The target was a type II toxin-antitoxin system HicB family antitoxin from Pseudomonadota.

Target sequence: MNTMNYHGYTARLAYDERGHIFIGRVLGLRAPITFYAQTVEGLRVQFHAAIDSYLSACLDRGIRPEEPISGRVQLRLAPEMHGAVRVAAQTARKTVNQWVCEVLGQALRG

Starting nanobody, numbered sequentially along the chain: EVQLVESGGGVVQPGGSLRLSCVASRILFRLEVVAWYRQTPGNQRDWLATIFDDGNTMYADSVKGRFTVSRDNAKNTVYLQMNSLRPEDTALYYCRDLFNDYWGQGTLVTVSS

Co-folded model of the target and the binder:
Amino acid sequence: MNTMNYHGYTARLAYDERGHIFIGRVLGLRAPITFYAQTVEGLRVQFHAAIDSYLSACLDRGIRPEEPISGRVQLRLAPEMHGAVRVAAQTARKTVNQWVCEVLGQALRG
Amino acid sequence: EVQLVESGGGVVQPGGSLRLSCVASRILFRLEVVAWYRQTPGNQRDWLATIFDDGNTMYADSVKGRFTVSRDNAKNTVYLQMNSLRPEDTALYYCRDLFNDYWGQGTLVTVSS
Repeated sequence: MNTMNYHGYTARLAYDERGHIFIGRVLGLRAPITFYAQTVEGLRVQFHAAIDSYLSACLDRGIRPEEPISGRVQLRLAPEMHGAVRVAAQTARKTVNQWVCEVLGQALRG
Repeated sequence: EVQLVESGGGVVQPGGSLRLSCVASRILFRLEVVAWYRQTPGNQRDWLATIFDDGNTMYADSVKGRFTVSRDNAKNTVYLQMNSLRPEDTALYYCRDLFNDYWGQGTLVTVSS
């Protein structure tokens, strides 16, 4: 996956060769931040501008900027579900974390 | 897997209008940056328009002023409104999600008298 980084934020990049446009999306924020340009250098400029604008808006509102999503989630499960998840992971020879991540990935794809 | 599904194609007279729709085959898949293309036999797919998450749009010169791309995020649907249609707009029309590189099967638009 092609990415760019700036001030701790990471953006995912894509290129549409037929439309001659680079596009980017900042990862890990609840609000969508996207940007685009016709060159890679232009895309980097737009990425930096989008992040600078986001940080400036947060400052103006007195809001702490969101940290990129860490990937850490705390769940509270019913005891019977927790036990079933542990058994399912063990049967698949995986950690609970690995097993849950795979199930979540499948659910998000389809 | 995830597929995009185009609809709204058909036969229309020159000067007419059609609205195409693009949806994902999976409920949980959210359309992100979507582009429309068209293809005639023996040719490559030509880019027409792109709509970004924030609603900003871009158009190829050949369709600017006649075609409008829009989105309804509540319905997870992207539209291509085609006005003032001409015989040369006859083609198979595709939508594509640019970040995930998913395509539809296409919907046929025929403009003839």

Every structure and binding effect here, however plausible, was computed rather than measured.

## Trial 1

We began with Asp53Pro and Phe99Glu, taking the starting design as the baseline. The binder's Asp53, in CDR2, lay against the target's Thr34, while Phe99, in CDR3, covered the target's Ala14, Ile23, Gly24 and Arg25. Here the mutations sharply lowered predicted binding. No reliable complex emerged. Losing a broad aromatic contact may have hurt, but the two changes could not be separated.

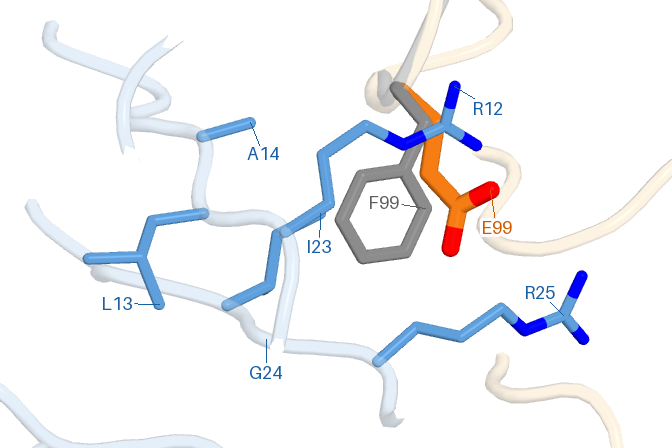
Phe99Glu, laid onto the earlier pose near target Ala14, Ile23 and Arg25, with the old side chain gray, the new one orange and target residues blue. Throughout, dashed lines are the polar contacts of just the one model drawn; only those that persist from model to model count as bonds in the text.

## Trial 2

Next came Asp54Glu and Leu98Ile. The binder's Asp54 had no steady partner, and Leu98 rested on the target's Asp16 and Ile23. The pair rendered the modelled binder stickier toward the target. Ile98 kept the same neighbors, while Glu54, one carbon longer than aspartate, hydrogen-bonded to target Thr34. Binder Phe52 also gained contact with Thr34, and Asp53 with target Pro32. The extra reach plausibly helped, though neither mutation was tested alone. Both entered the baseline.

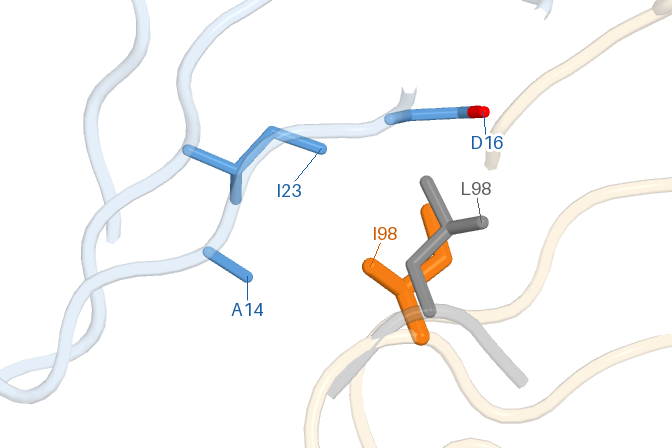
Leu98Ile beside target Ala14, Asp16 and Ile23.

## Trial 3

This trial combined Met58Leu, Phe99Glu and Asn100Asp. The binder's Met58 touched target Ile21 and Tyr36, and Asn100 grazed target Arg12. Phe99 now spanned the target's Arg12 to Ala14 and Ile23 to Arg25, with a backbone hydrogen bond to Arg12. With these mutations, recognition was predicted to deteriorate. Glu99 formed salt bridges with both arginines but gave up most of the ring's packing, Leu58 retained only Tyr36, and Asp100 remained peripheral. The new charge pairs apparently did not repay the lost surface.

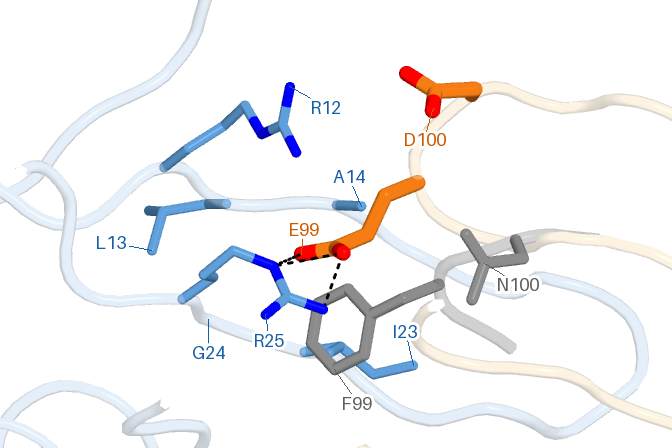
Phe99Glu and Asn100Asp with target Arg12, Ile23 and Arg25.

## Trial 4

We then saw Phe99Glu alone, replacing the binder's ring that lay across target Arg12, Ala14, Ile23 and Arg25. After this mutation, the binder was expected to bind far more loosely. It could not be placed on the target with confidence, suggesting that this baseline depended heavily on the ring's packing.

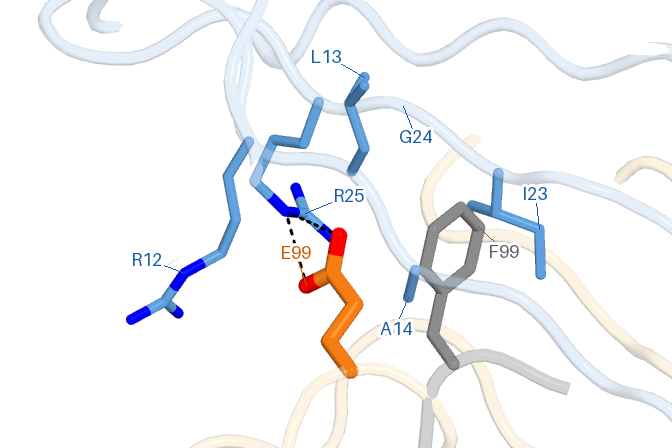
Phe99Glu with target Arg12, Ala14, Ile23 and Arg25.

## Trial 5

Phe52Asn was paired with Phe99Glu. The binder's Phe52 sat on target Ile23, Thr34 and Tyr36, and Phe99 also touched Ile23 within its broad patch. This variant was a much weaker predicted binder than the baseline, with no dependable pose. Two nonpolar contacts with Ile23 had been put at risk, but Phe99Glu was already damaging here, so the cost of Phe52Asn remained unknown.

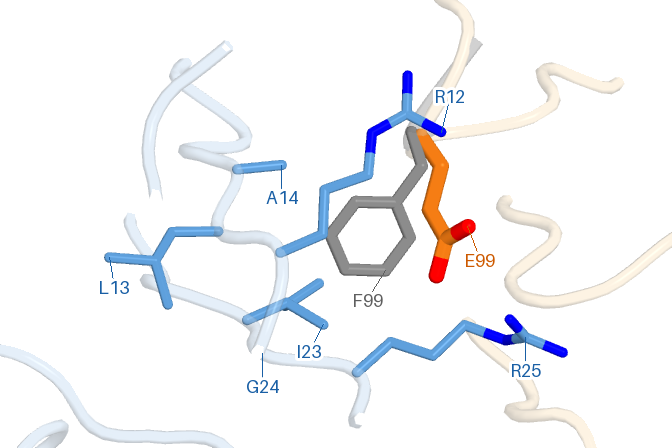
Phe99Glu, laid onto the earlier pose near target Arg12, Ile23 and Arg25.

## Trial 6

The mutations were Asp53Pro, Phe99Glu and Asn100Asp. In this baseline, the binder's Asp53 touched target Pro32 and Thr34 and formed a salt bridge with Arg25. Phe99 covered its usual patch, and Asn100 brushed target Arg12. Relative to the baseline, the modelled interaction became far weaker. With no convincing complex to inspect, we could say only that the two added changes had not rescued Glu99.

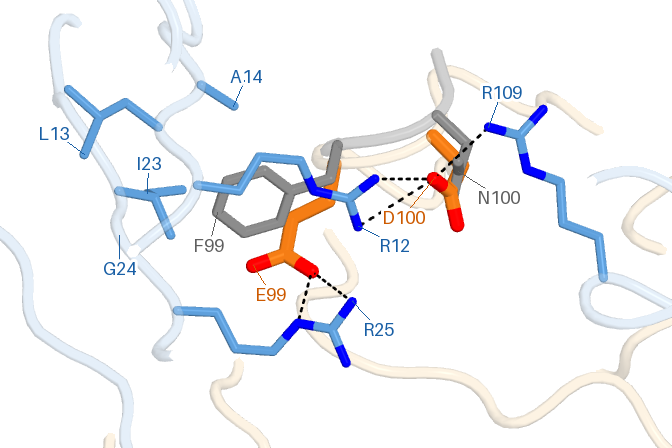
Phe99Glu and Asn100Asp with target Arg12, Ile23, Arg25 and Arg109.

## Trial 7

Glu54Asn, Phe99Leu and Asn100Asp came together. The binder's Glu54 hydrogen-bonded to target Thr34, Phe99 spread between target Arg12 and Arg25, and Asn100 hardly met Arg12. Here the mutations lowered predicted binding. Asp100 gained a salt bridge with Arg12, but Leu99 packed only against target Ile23 and Arg25, and Asn54 had no steady contact. Binder Asp53 also traded its Arg25 salt bridge for a hydrogen bond to Thr34. Shortening position 54 may have contributed to the loss.

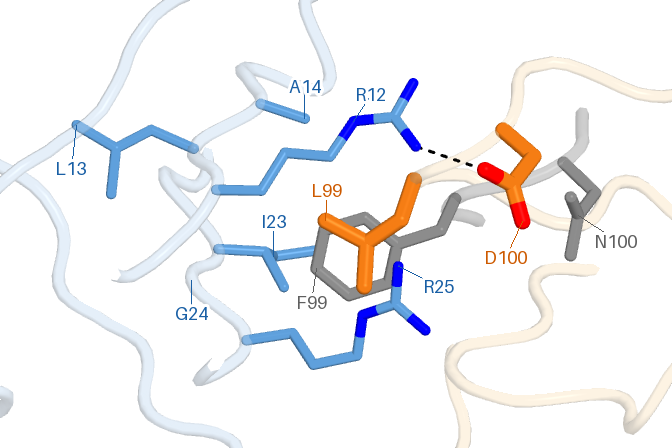
Phe99Leu and Asn100Asp with target Arg12, Ile23 and Arg25.

## Trial 8

Glu54Met changed only the binder residue that hydrogen-bonded to target Thr34. It rendered the binder less sticky in the prediction. Met54 leaned on target Pro32 instead, and binder Phe52 and Asp53 both lost their packing against Thr34. Methionine has the length but is a poor hydrogen-bond partner, so the glutamate's polar tip probably helped hold CDR2 in place.

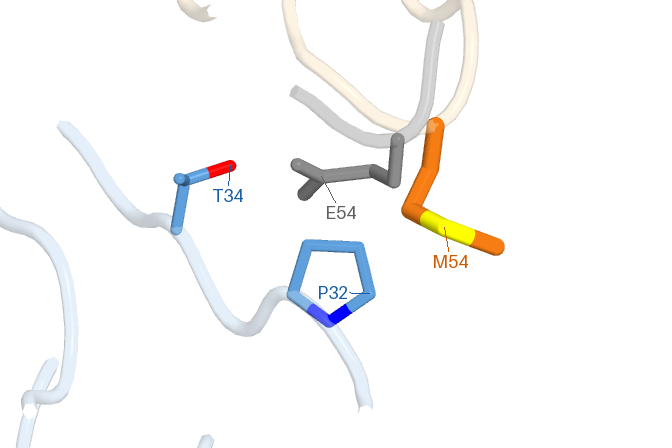
Glu54Met beside target Pro32 and Thr34.

## Trial 9

Next were Arg96Ser and Phe99Trp. The binder's Arg96 formed a salt bridge with target Asp16, and Phe99 lay over the patch around target Ala14 and Ile23. With both made, recognition was expected to deteriorate severely. No trustworthy pose was found. Serine could not supply the charge pair, and tryptophan may have been too bulky, but either could have been responsible.

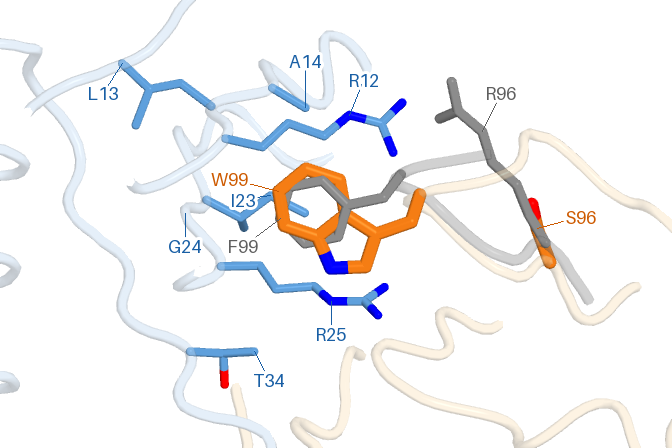
Phe99Trp and Arg96Ser with target Arg12, Ala14, Ile23 and Arg25.

## Trial 10

Glu54Ser and Asn100Lys replaced the binder's hydrogen-bond partner for target Thr34 and its faint contact with target Arg12. Afterward, the binder was predicted to bind more loosely. Ser54 found no steady partner, and Lys100 put a positive charge near target Arg25. Salt bridges from binder Asp53 to Arg25 and from Arg96 to target Asp16 also disappeared. Both short reach and charge repulsion were plausible causes.

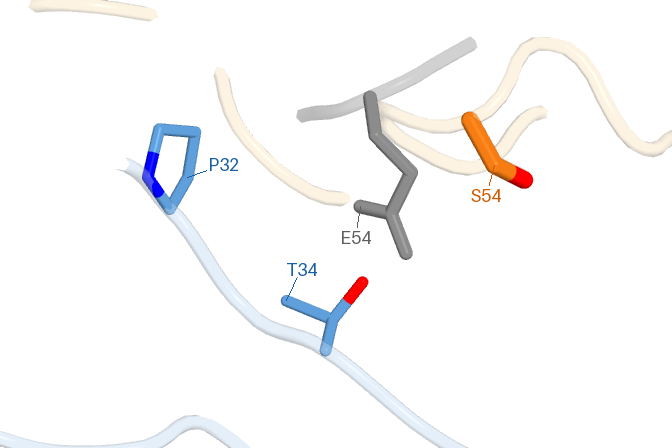
Glu54Ser beside target Pro32 and Thr34.

## Trial 11

Asp53Pro now stood alone. The binder's aspartate touched target Pro32 and Thr34 and paired with Arg25. This variant was about equal to the baseline in predicted binding. Proline kept both packing contacts without the salt bridge, so that charge pair seemed dispensable, or perhaps a stiffer loop compensated. The baseline kept Asp53.

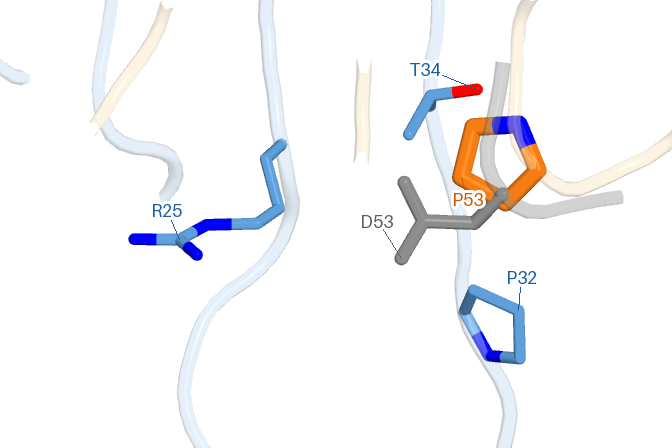
Asp53Pro with target Arg25, Pro32 and Thr34.

## Trial 12

Ala35Thr accompanied Asn100Asp. The binder's Ala35 only skimmed target Asp16, as Asn100 did target Arg12. Relative to the baseline, the computed interaction was much weaker. No reliable complex formed, and such light contacts did not explain why. A branched threonine might have crowded the space near Asp16, but that was conjecture.

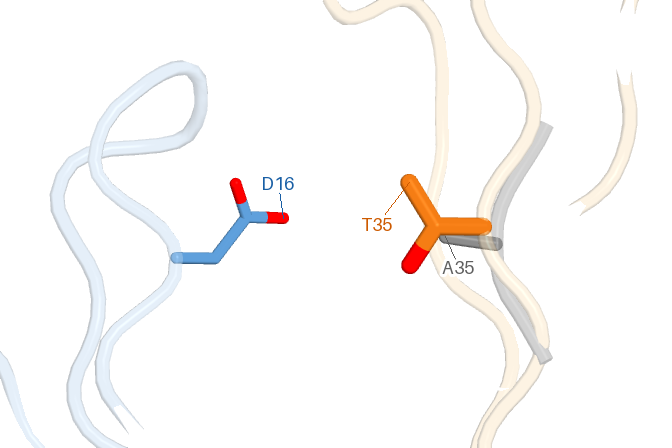
Ala35Thr beside target Asp16.

## Trial 13

This trial joined Asp53Pro, Met58Leu and Asn100Asp. The binder's Asp53 met target Arg25, Pro32 and Thr34, Met58 met target Ile21 and Tyr36, and Asn100 grazed target Arg12. Here the mutations raised predicted binding. Pro53 packed against Pro32 and Thr34, Leu58 kept Tyr36, and Asp100 formed a salt bridge with Arg12. That bridge was an appealing explanation, although no variant isolated it. All three mutations entered the baseline.

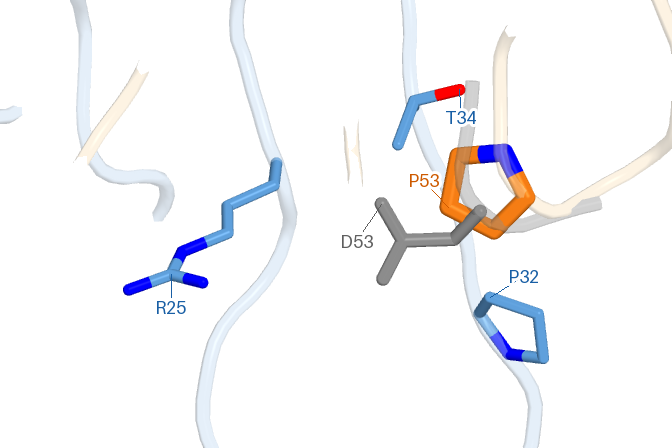
Asp53Pro with target Arg25, Pro32 and Thr34.

## Trial 14

Phe99Leu was tried alone, changing the binder's ring that covered target Arg12 to Ala14 and Ile23 to Arg25. It left the modelled binder about as sticky as before. Leu99 kept the backbone hydrogen bond to Arg12 but packed only against Arg25. Losing so much contact at little cost suggested that this baseline relied less on the ring. Phe99 nevertheless stayed.

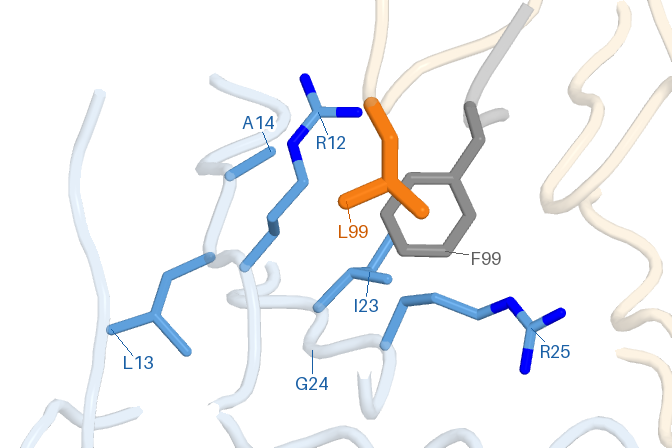
Phe99Leu with target Arg12, Ala14, Ile23 and Arg25.

## Trial 15

Phe29Tyr, Glu54Asp and Phe99Leu followed. The binder's Phe29 had no steady target contact, Glu54 hydrogen-bonded to both the side chain and backbone of target Thr34, and Phe99 held its broad patch. With these changes, recognition was predicted to deteriorate. Neither Tyr29 nor Asp54 engaged the target steadily, and Leu99 touched target Ile23 and Arg25 but lost its bond to Arg12. Since leucine alone had been tolerated, the shorter acid at 54 was the likeliest cause.

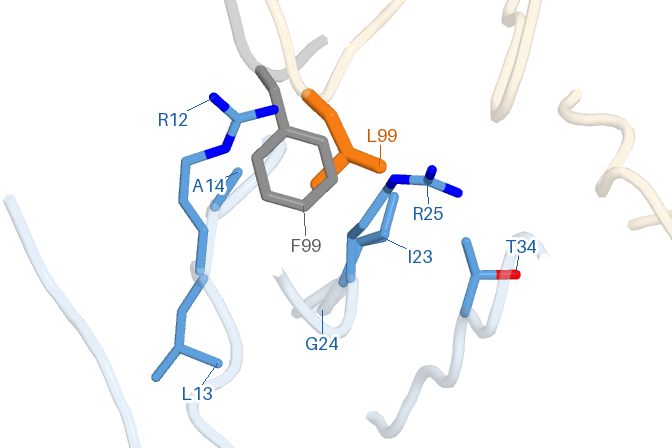
Phe99Leu with target Arg12, Ile23, Arg25 and Thr34.

## Trial 16

Glu54Asp was combined with Arg96Ser and Ile98Asn. The binder's Glu54 held target Thr34, Arg96 paired with target Asp16, and Ile98 rested on Asp16 and Ile23. After these mutations, the binder was expected to bind far more loosely. Its position on the target became uncertain. Hydrogen bonds, a salt bridge and nonpolar packing had probably all suffered, in unknown shares.

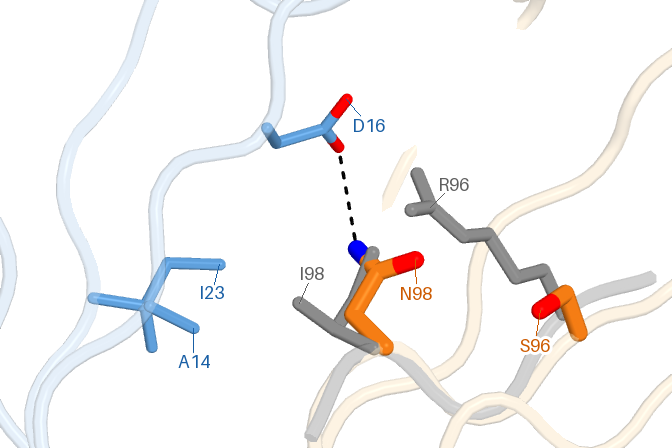
Ile98Asn and Arg96Ser with target Ala14, Asp16 and Ile23.

## Trial 17

Arg96Ser and Ile98Lys altered the binder's salt bridge to target Asp16 and its packing against Asp16 and Ile23. This variant was a far weaker predicted binder than the baseline. Ser96 made no steady contact, and Lys98 touched the same target residues as isoleucine without forming a salt bridge. A nearby positive charge apparently could not stand in for Arg96, though lysine may also have sat poorly against nonpolar Ile23.

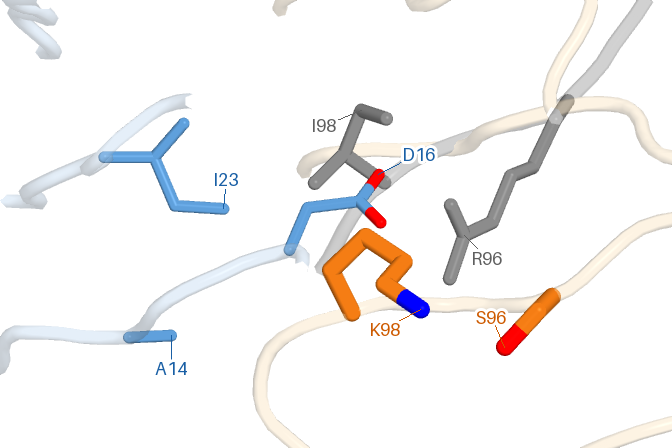
Ile98Lys and Arg96Ser with target Ala14, Asp16 and Ile23.

## Trial 18

Leu58Val came with Phe99Met. The binder's Leu58 lay against target Tyr36, and Phe99 stretched between target Arg12 and Arg25. Relative to the baseline, the predicted interaction was weaker. Val58 still reached Tyr36, and Met99 kept nearly all the ring's partners, missing only target Gly24. Binder Glu54 lost its packing against target Thr34, but these small differences did not clearly explain the result.

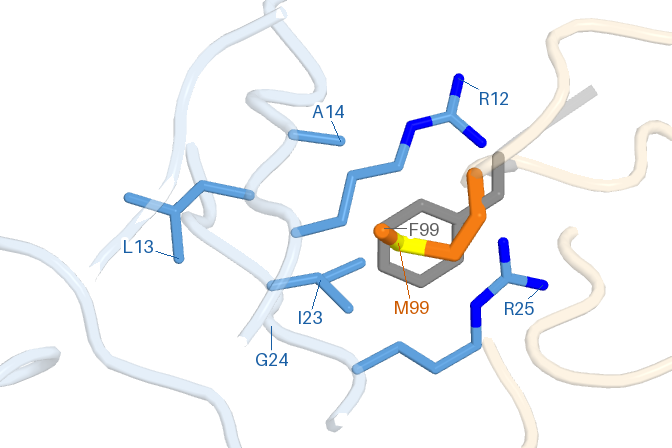
Phe99Met with target Arg12, Ala14, Ile23 and Arg25.

## Trial 19

Phe99Glu was made on the current baseline, where the binder's ring covered target Arg12 to Ala14 and Ile23 to Arg25. Here the mutation raised predicted binding, and it was kept. Glu99 preserved the backbone hydrogen bond to Arg12, lay against both arginines and formed a salt bridge with Arg25. Binder Phe52 also regained contact with target Thr34.

Why had the same mutation cost so much in trial 4? This baseline carried Pro53, Leu58 and Asp100. Perhaps removing Asp53 freed target Arg25 for glutamate, while Asp100 engaged Arg12. Yet trial 6 had differed from this design only by retaining Met58, and trial 3 only by retaining Asp53, and both had lost ground. The benefit seemed to depend on the combination, and the contacts did not explain the role of Leu58.

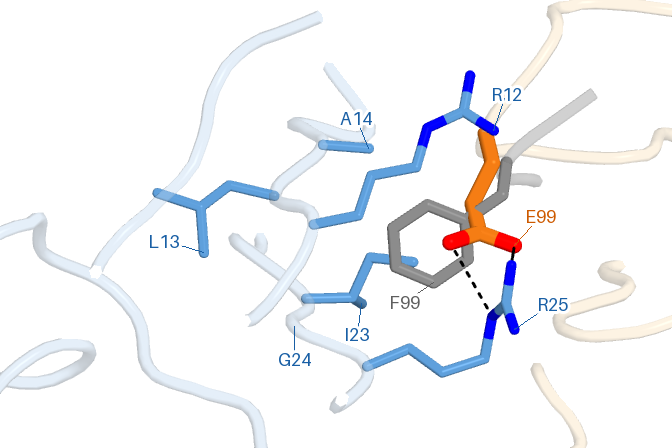
Phe99Glu with target Arg12, Ile23 and Arg25.

## What the predictions favored

The best design carried Asp53Pro, Asp54Glu, Met58Leu, Leu98Ile, Phe99Glu and Asn100Asp. It had a confidently modelled interface and was predicted to bind far better than the start.

Final sequence: EVQLVESGGGVVQPGGSLRLSCVASRILFRLEVVAWYRQTPGNQRDWLATIFPEGNTLYADSVKGRFTVSRDNAKNTVYLQMNSLRPEDTALYYCRDIEDDYWGQGTLVTVSS

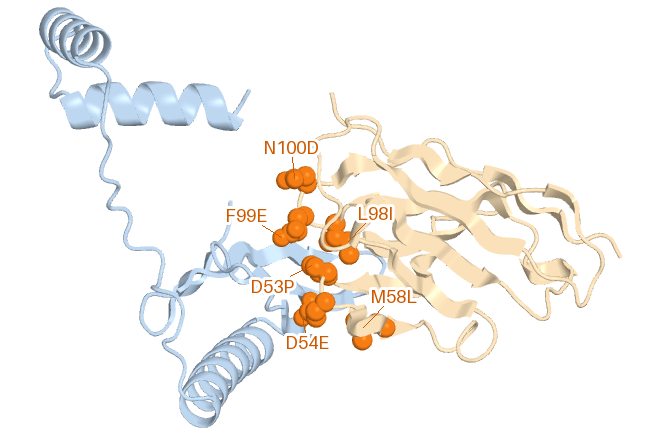
The final complex, with the target pale blue, the binder pale orange and side chains that differ from the start as orange spheres.

The predictions favored nonpolar packing on the target's strands, flanked by matched polar groups. Binder Val33, Phe52 and Ile98 covered target Ile23, Leu58 met Tyr36, and Pro53 lay against Pro32 and Thr34. In the binder's framework, Tyr37 hydrogen-bonded to target Asp16, and Tyr37, Arg45 and Trp47 packed against target Arg18, although these positions were never varied.

Binder position 54 did best with glutamate, long and polar enough to hydrogen-bond to target Thr34. Arg96 supplied the positive partner for target Asp16 and, in the final design, Glu17. Target Arg12 and Arg25 suited acids at binder positions 100 and 99, but Glu99 was favored only alongside Pro53, Leu58 and Asp100. Otherwise, phenylalanine was the safer choice at 99.

The predictions argued against shorter or nonpolar side chains at binder position 54. More tentatively, because these changes never came alone, they also argued against removing Arg96, making 52 or 98 polar, enlarging Ala35, or placing a positive charge at 100 near the target's arginines.